The binder covers a patch of a PhnB-like domain-containing protein where a run of β-strand lies beside exposed loops and a short helical turn. The patch offers small hydrophobic side chains, accessible backbone groups and a few charges. The binder is a nanobody (VHH) of 113 residues, and both chains are numbered sequentially, without an antibody numbering scheme.

Target sequence: MSSKVQPYLFFDGRAEEAAEFYKTALGAQVGAMLRYRDGPKDAGPGCGPAVINQDKIMHMALQIGDAVIMGSDGEAKGKTEFKGFGLSLNVANAAECDKTMEKLAEGGQINMPPSQTFFSERFGMVTDKFGVMWMVIAGPKE

Starting nanobody: QVQLQESGGGLVQAGGSLRLSCAASGNTSDGNNMGWYRQAPGKEREFVAAIYGDGSTNYADSVKGRFTISRDNAKNTVYLQMNSLKPEDTAVYYCASLDSPYWGQGTQVTVSS

Modelled complex:
Amino acid sequence: MSSKVQPYLFFDGRAEEAAEFYKTALGAQVGAMLRYRDGPKDAGPGCGPAVINQDKIMHMALQIGDAVIMGSDGEAKGKTEFKGFGLSLNVANAAECDKTMEKLAEGGQINMPPSQTFFSERFGMVTDKFGVMWMVIAGPKE
Amino acid sequence: QVQLQESGGGLVQAGGSLRLSCAASGNTSDGNNMGWYRQAPGKEREFVAAIYGDGSTNYADSVKGRFTISRDNAKNTVYLQMNSLKPEDTAVYYCASLDSPYWGQGTQVTVSS
């Protein structure tokens, strides 16, 4: 089976900033960044140069743990709207959970401080400075 | 995941030519959209050329007319033909999958004046 589901996030002009943030906060491996000026010339209606900042990111991919997360700046005409989902990140232990939560919280908001729960040794929820909600989990045993 | 290996770099006189290759292996379904990037000492990695799944291409203005990207799907290999080389083209050249976060190891191109 070769089918995969991969998150695609629209960062409304902040994609390059987000890639650097996730590199430092999560150890993300950052792939190529394809800017609109470097993409296919015939991208369809509403994608012409006058509508899209040519220096912004048309497509990027990041490796975080075992997952690939993709993103772009899109043509969003407002701030990002990351609602109704979250990204769950398993980490090795409680200390890594606390450290990762602290890093993701920079410029963002902790929604649930890390603590032990019935399903985990350590669990926290944080909305990062781009509005992406993360759940960081250490344990339980397999 | 796809694995990428660049080759064909070296030392060349200004005005000369080199042909870079990028062999893809592993899960090659992620290799439909491929690009070349380069990084000169002390500078940020920059776009050079891309070839997309539909066969269309794009080039940075600085190389347009001198460089040609192509692909041999039977060999899972992408090429960058570099003609009329200039000292400003000196850099490490990286192959990349545009659909995933994978880079090659890079190959050095040095153009002497």

Binding was never measured, and every structure and effect described here comes from computational prediction.

In the starting model, the nanobody's framework supplies much of the contact. Its Y37 rests on target A32 and hydrogen-bonds to the backbone of M33, its F47 lies against target L34 and D38, and its W103 covers target G31 and A32 while bonding to the backbone of V30. CDR2 reaches the target's D38 to K41 segment, and CDR3 lies along H59 to Q63. Each candidate is compared with the parent sequence, the best design up to that point, and all mutations are in the nanobody.

Y52H, in CDR2, is predicted to diminish binding. The parent's tyrosine hydrogen-bonds to the backbone of target D38 and leans on P40. Histidine is shorter and more polar, so it may fail to reproduce these contacts, although the candidate has no reliable modelled pose in which to check.

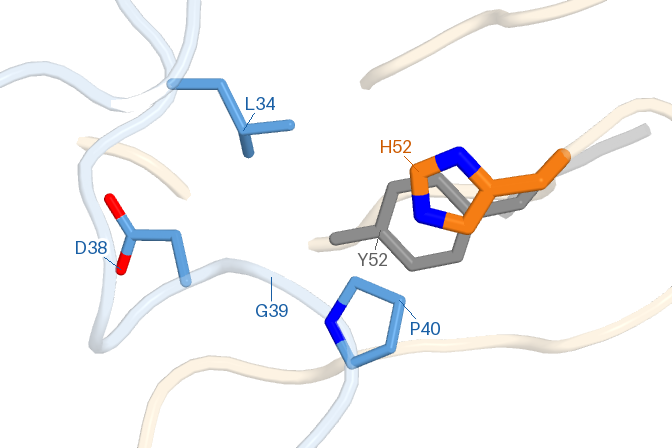
Y52H near target L34, D38, G39 and P40, with the old side chain in gray, the new one in orange and target residues in blue. Dashes in these pictures mark polar contacts in a single prediction; the discussion ignores those that don't recur across predictions.

The CDR3 pair L98N and Y102S is also predicted to be damaging. In the parent, L98 bonds through its backbone to target H59, and Y102 only grazes target Q63. Both replacements remove nonpolar surface, but the complex cannot be placed with confidence and the loss cannot be assigned to either.

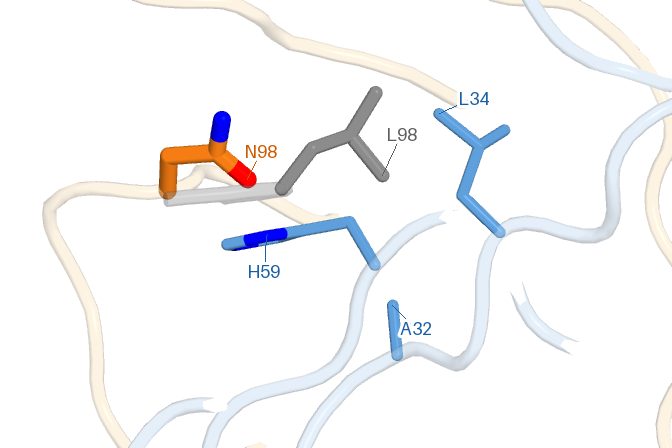
L98N, overlaid on the parent's pose, with target A32, L34 and H59.

G31T in CDR1, together with S100T and P101A in CDR3, is predicted to boost binding. Nanobody residue 31 has no stable contact in either form. T100 brushes target G31, A61 and V68, where serine reached only A61. The clearest change is at 101: proline lies against target A61, L62, Q63 and V68, whereas alanine keeps L62 and Q63, adds Q29 and forms a backbone hydrogen bond to it. Alanine has the amide hydrogen and backbone freedom that proline lacks, which may help, though this candidate cannot separate the mutations. All three enter the parent sequence.

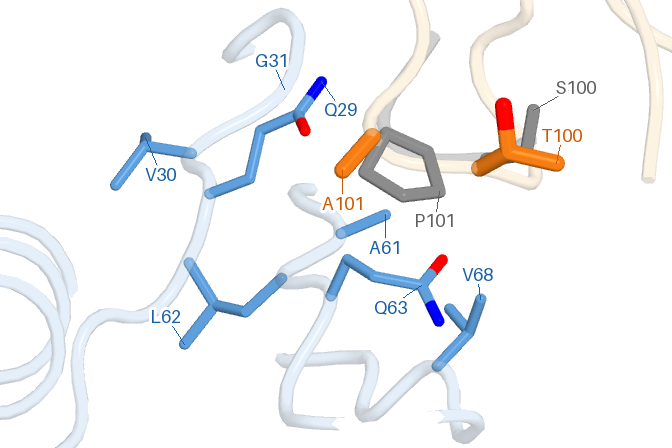
P101A and S100T beside target Q29, G31, A61, L62, Q63 and V68.

Combining D30E, N58A and A101Y is predicted to diminish binding sharply. In the current parent, D30 of CDR1 forms a salt bridge with target K4, and N58 of CDR2 hydrogen-bonds to the backbone of target D38 and G39. The candidate lengthens the acid, removes the bonding amide and puts a large ring where alanine fitted. No dependable pose emerges, and any of these could be responsible.

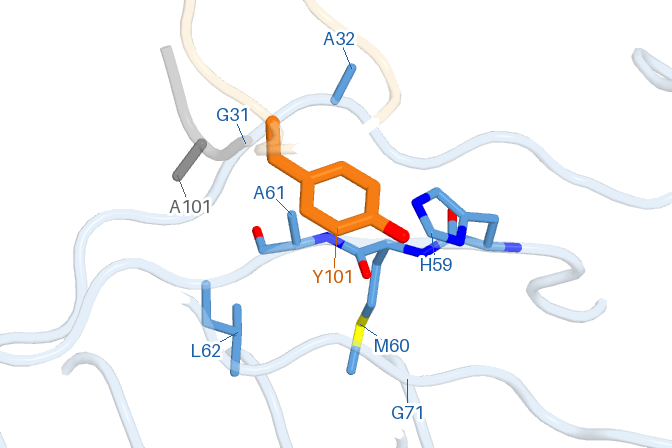
A101Y, overlaid on the parent's pose, among target G31, A32, H59, A61 and L62.

N58S alone is predicted to be strongly advantageous. Serine keeps the hydrogen bond to the backbone of target D38 and the contact with G39, while giving up asparagine's bond to G39. The contacts do not account for so large a gain. One possibility is that a short hydroxyl side chain lets CDR2 settle more comfortably against this turn. S58 becomes part of the parent sequence.

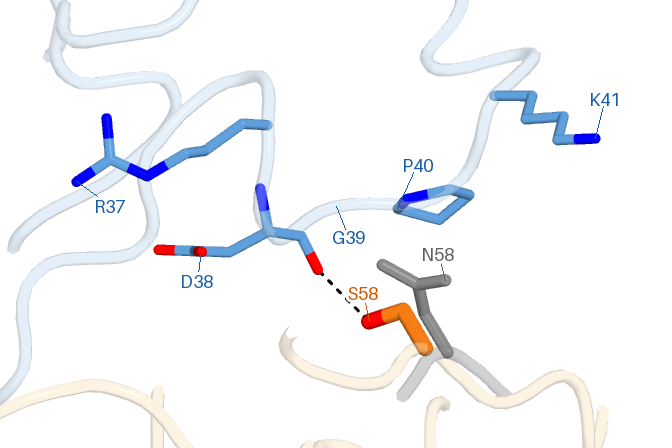
N58S against the target segment from R37 to K41.

With D30S and S58R, the predicted effect is severely damaging. Serine at 30 cannot form the salt bridge to target K4. Arginine replaces the compact partner of the D38 backbone with a long cation, in a region that also holds target R37 and K41. Lost attraction, crowding and repulsion are all plausible, but the pose is too uncertain to distinguish them.

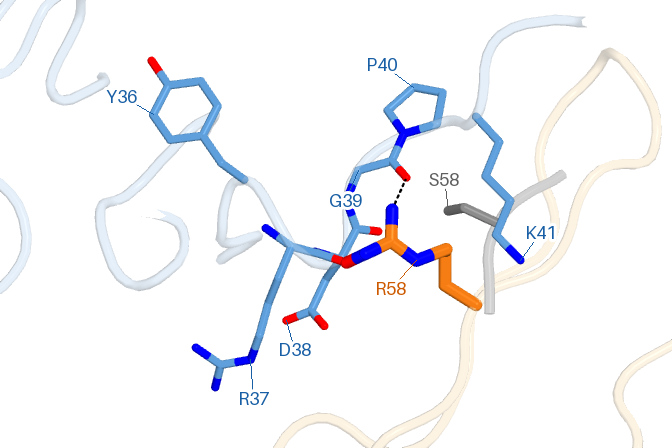
S58R beside the target segment from Y36 to K41.

Y52S with Y102F is predicted to diminish binding. Nanobody Y52 by now lies against target L34 and P40, and serine in its place holds no consistent contact, although S58 picks up P40. F102 skims target Q29 and Q63 just as tyrosine does. The missing ring at 52 is therefore the likelier cause.

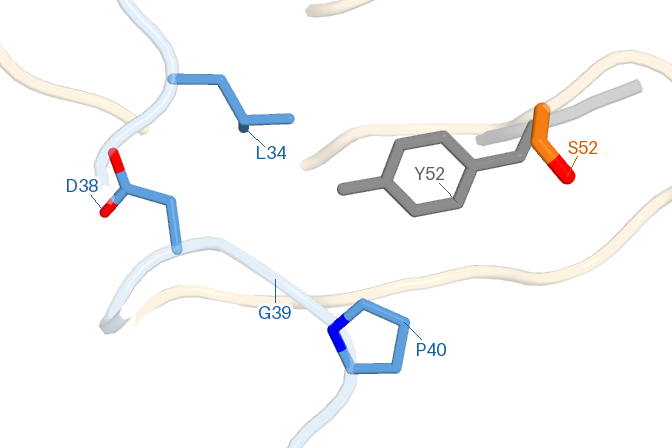
Y52S with target L34, D38, G39 and P40.

A large drop in binding is predicted for L98K with T100L. The parent's L98 is held to target H59 through its backbone, and T100 lightly touches target G31 and A61. Lysine brings a charge to a partly nonpolar surface, and leucine may be too large for position 100. Both explanations are tentative, since no trustworthy pose is obtained.

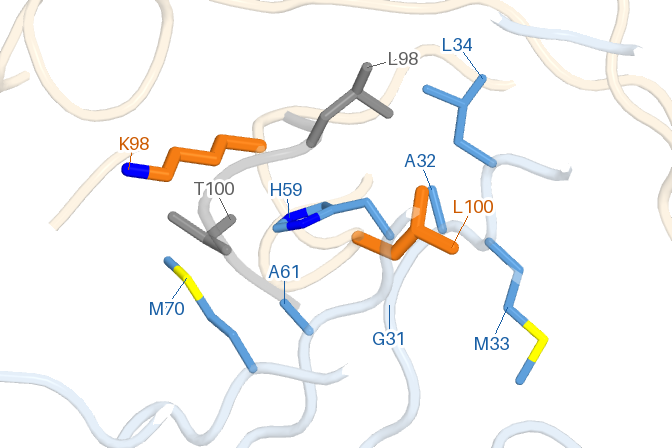
L98K and T100L, overlaid on the parent's pose, near target G31, A32, L34, H59 and A61.

Y52L and S58Y together are predicted to be highly damaging. Leucine, although hydrophobic, does not maintain tyrosine's contacts with target L34 and P40. The new tyrosine at 58 lies on target G39 and P40 but lacks serine's hydrogen bond to D38. An aromatic ring at this other CDR2 site evidently does not make up for the two losses.

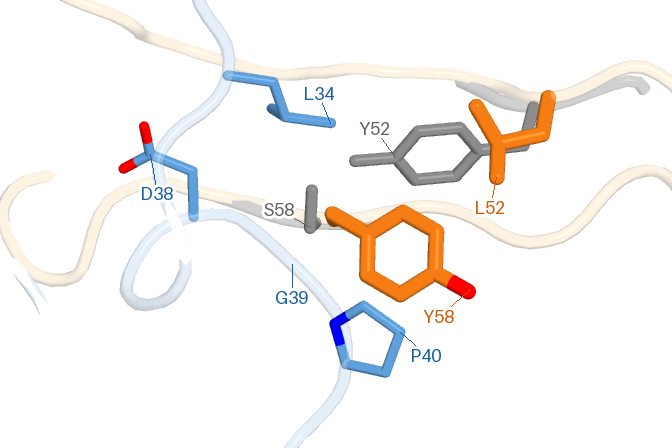
S58Y and Y52L around target L34, D38, G39 and P40.

Pairing Y52H with the CDR3 mutation A96V is predicted to diminish binding. Valine turns a glancing contact with target A32 into real packing, while histidine keeps target P40 but loses L34. This agrees with the result for Y52H alone and suggests that tyrosine's reach across both residues matters. The effect of A96V by itself remains unknown.

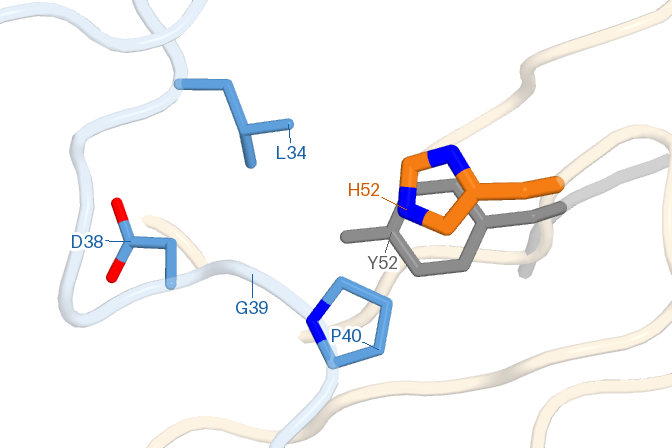
Y52H with target L34, D38, G39 and P40.

On its own, S58D is predicted to diminish binding greatly. Aspartate touches target D38, G39 and P40, yet the hydrogen bond to the D38 backbone is gone. A carboxylate cannot donate a hydrogen to a carbonyl as serine or asparagine can, and here it also sits beside an acidic target residue. The wider contact probably cannot offset that mismatch.

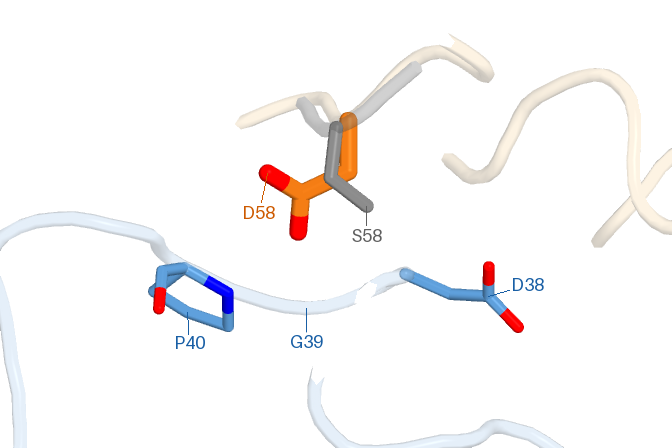
S58D next to target D38, G39 and P40.

The combination of D54N, S58N and T100S is predicted to be damaging. Residue 54, in CDR2, stays clear of the target in both forms, and S100 loses threonine's light contact with target G31. N58 regains its bonds to the backbone of both D38 and G39. The outcome fits the earlier preference for serine at 58 and shows that an added hydrogen bond need not improve a design.

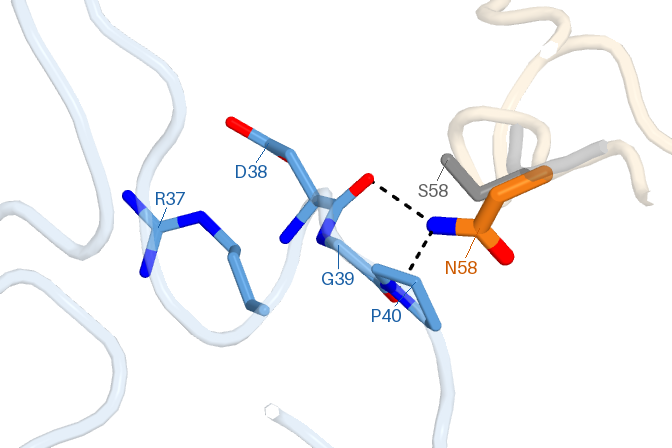
S58N with target R37, D38, G39 and P40.

A101P, which restores the starting residue, is predicted to diminish binding. Proline recovers contact with target A61 and V68 and keeps L62 and Q63, but gives up both the packing and the backbone hydrogen bond at Q29. As a single change, it shows that alanine is preferred here and supports a role for P101A in the earlier three-mutation gain.

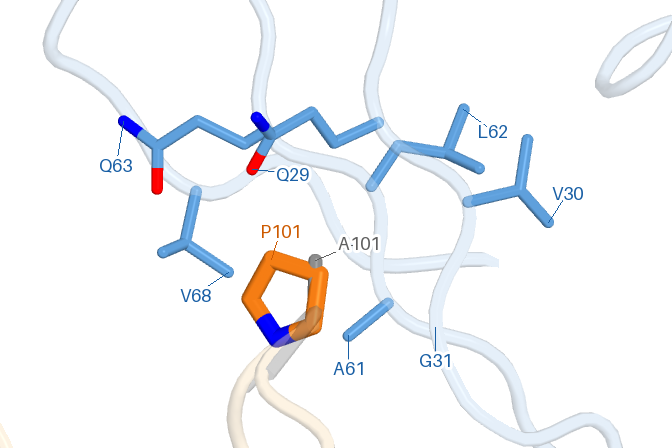
A101P among target Q29, A61, L62, Q63 and V68.

For Y52W, D99N and A101P together, the prediction is a steep fall in binding. The candidate enlarges the ring that rests on target L34 and P40, neutralizes a CDR3 acid at the fringe of target A61, V68 and M70, and includes the proline already seen to be unfavorable. Without a credible pose, the contributions of tryptophan and asparagine cannot be judged.

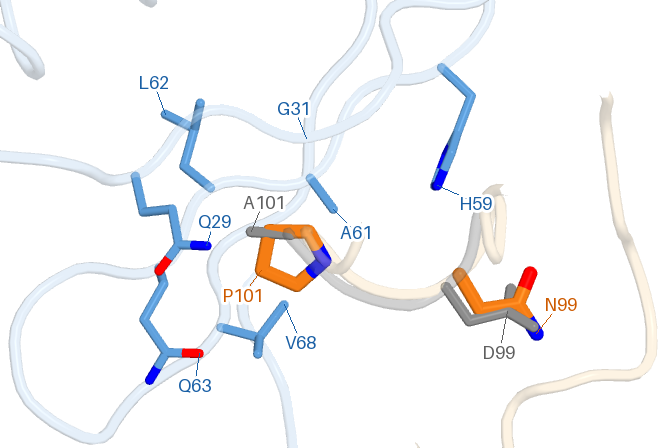
A101P and D99N near target Q29, H59, A61, L62, Q63 and V68.

L98Y with D99E is predicted to be advantageous. Tyrosine preserves the backbone hydrogen bond to target H59 and adds packing against A32, L34 and H59 itself. E99 remains peripheral, brushing target Q6, V68 and M70, while nanobody S58 loses its contact with G39. A broad ring covering surface that leucine left unused is the most plausible source of the gain, although neither mutation is tested alone. Both are carried into the parent sequence.

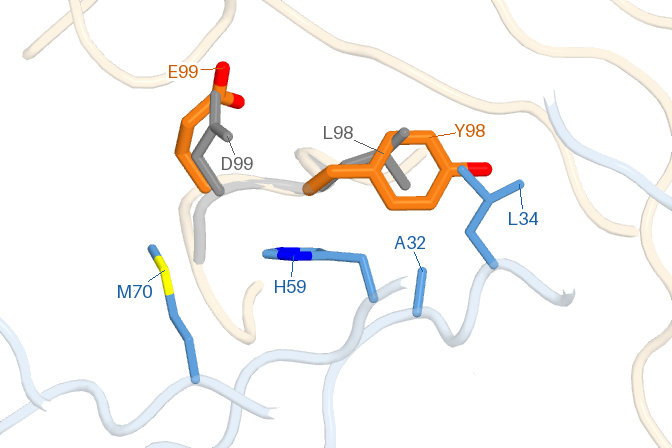
L98Y and D99E with target A32, L34, H59 and M70.

D30S with A101P is predicted to be very damaging. The salt bridge to target K4 disappears, and proline again trades Q29 for A61 and V68. Nanobody Y98 also loses its packing on target H59. A new hydrogen bond from Y102 to target Q63 and renewed contact between S58 and target G39 do not compensate. The drop exceeds that of A101P alone, which hints that the salt bridge matters, though the parents differ.

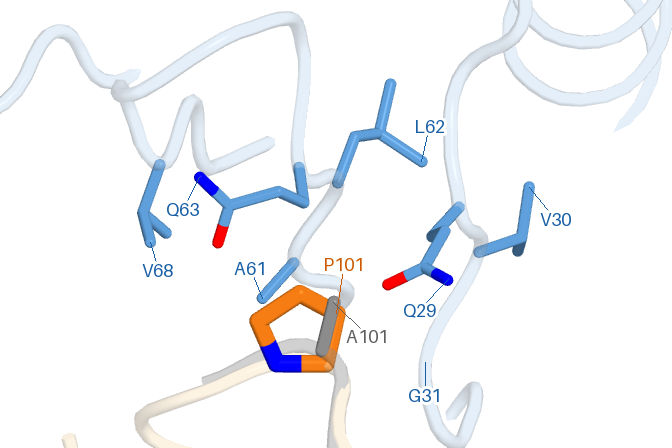
A101P beside target Q29, A61, L62, Q63 and V68.

The single mutation A101S is predicted to diminish binding. Serine still touches target Q29 but loses alanine's packing on L62 and Q63, while S58 regains target G39. Since serine also has a backbone amide hydrogen, removing proline is apparently not enough. The site seems to prefer a small, nonpolar side chain.

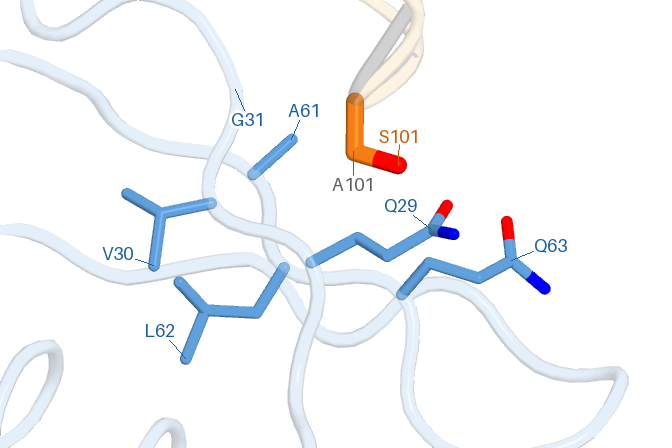
A101S with target Q29, A61, L62 and Q63.

Y52P, S58N and T100S are jointly predicted to diminish binding severely. The candidate removes the ring that covers target L34 and P40, constrains the CDR2 backbone, exchanges the serine bonded to target D38 and trims residue 100. No convincing pose is found, so the individual effects remain unresolved.

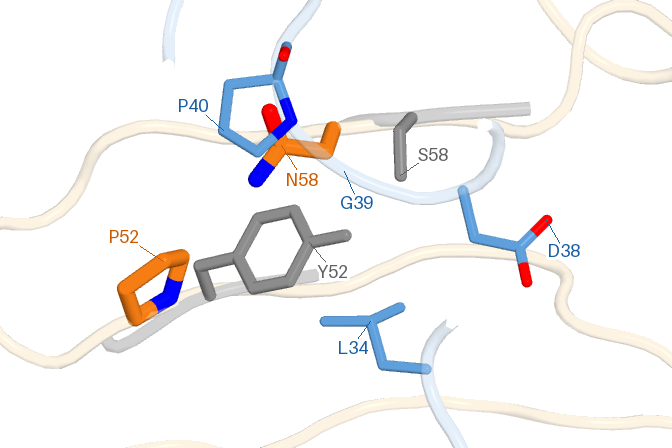
S58N and Y52P near target L34, D38, G39 and P40.

The best design overall carries G31T, N58S, L98Y, D99E, S100T and P101A. It is predicted to bind far better than the starting nanobody, with moderate confidence in its modelled interface.

Final nanobody: QVQLQESGGGLVQAGGSLRLSCAASGNTSDTNNMGWYRQAPGKEREFVAAIYGDGSTSYADSVKGRFTISRDNAKNTVYLQMNSLKPEDTAVYYCASYETAYWGQGTQVTVSS

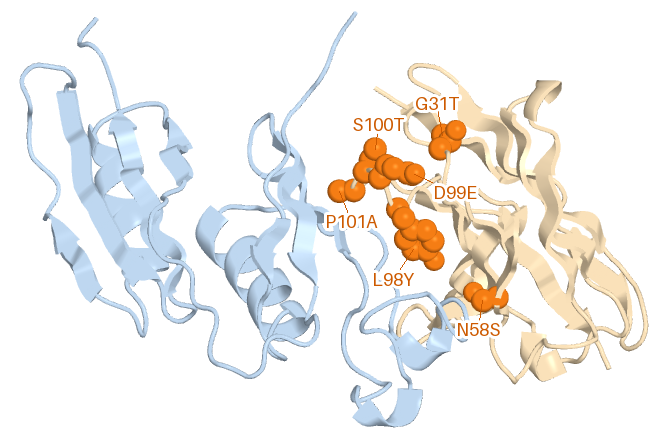
The final complex, with the target in pale blue, the nanobody in pale orange and the side chains that differ from the start as orange spheres.

The predictions favor a binder that lays aromatic rings over the target's stretch from V30 to P40. Framework Y37, F47 and W103, never varied here, provide packing, and Y37 and W103 also bond to the target's backbone. Tyrosine at 52 spans target L34 and P40, and tyrosine at 98 covers A32, L34 and H59. Two other positions favor small residues: serine at 58, as a neutral hydrogen-bond partner for the D38 backbone, and alanine at 101, against target Q29, L62 and Q63. Aspartate at 30 pairs with target K4 and appears worth keeping. Framework K64 lies near the like-charged target K41, a possible weakness that remains untested.

The clearest substitutions to avoid are histidine at 52, aspartate or asparagine at 58, and proline or serine at 101, each disfavored in a single-residue comparison. Other replacements of Y52, bulky residues at 58 or 101, and asparagine or lysine at 98 also fare poorly, but only in combinations. Across this surface, the predictions favor a side chain whose size and polarity match its site over one that simply adds contacts.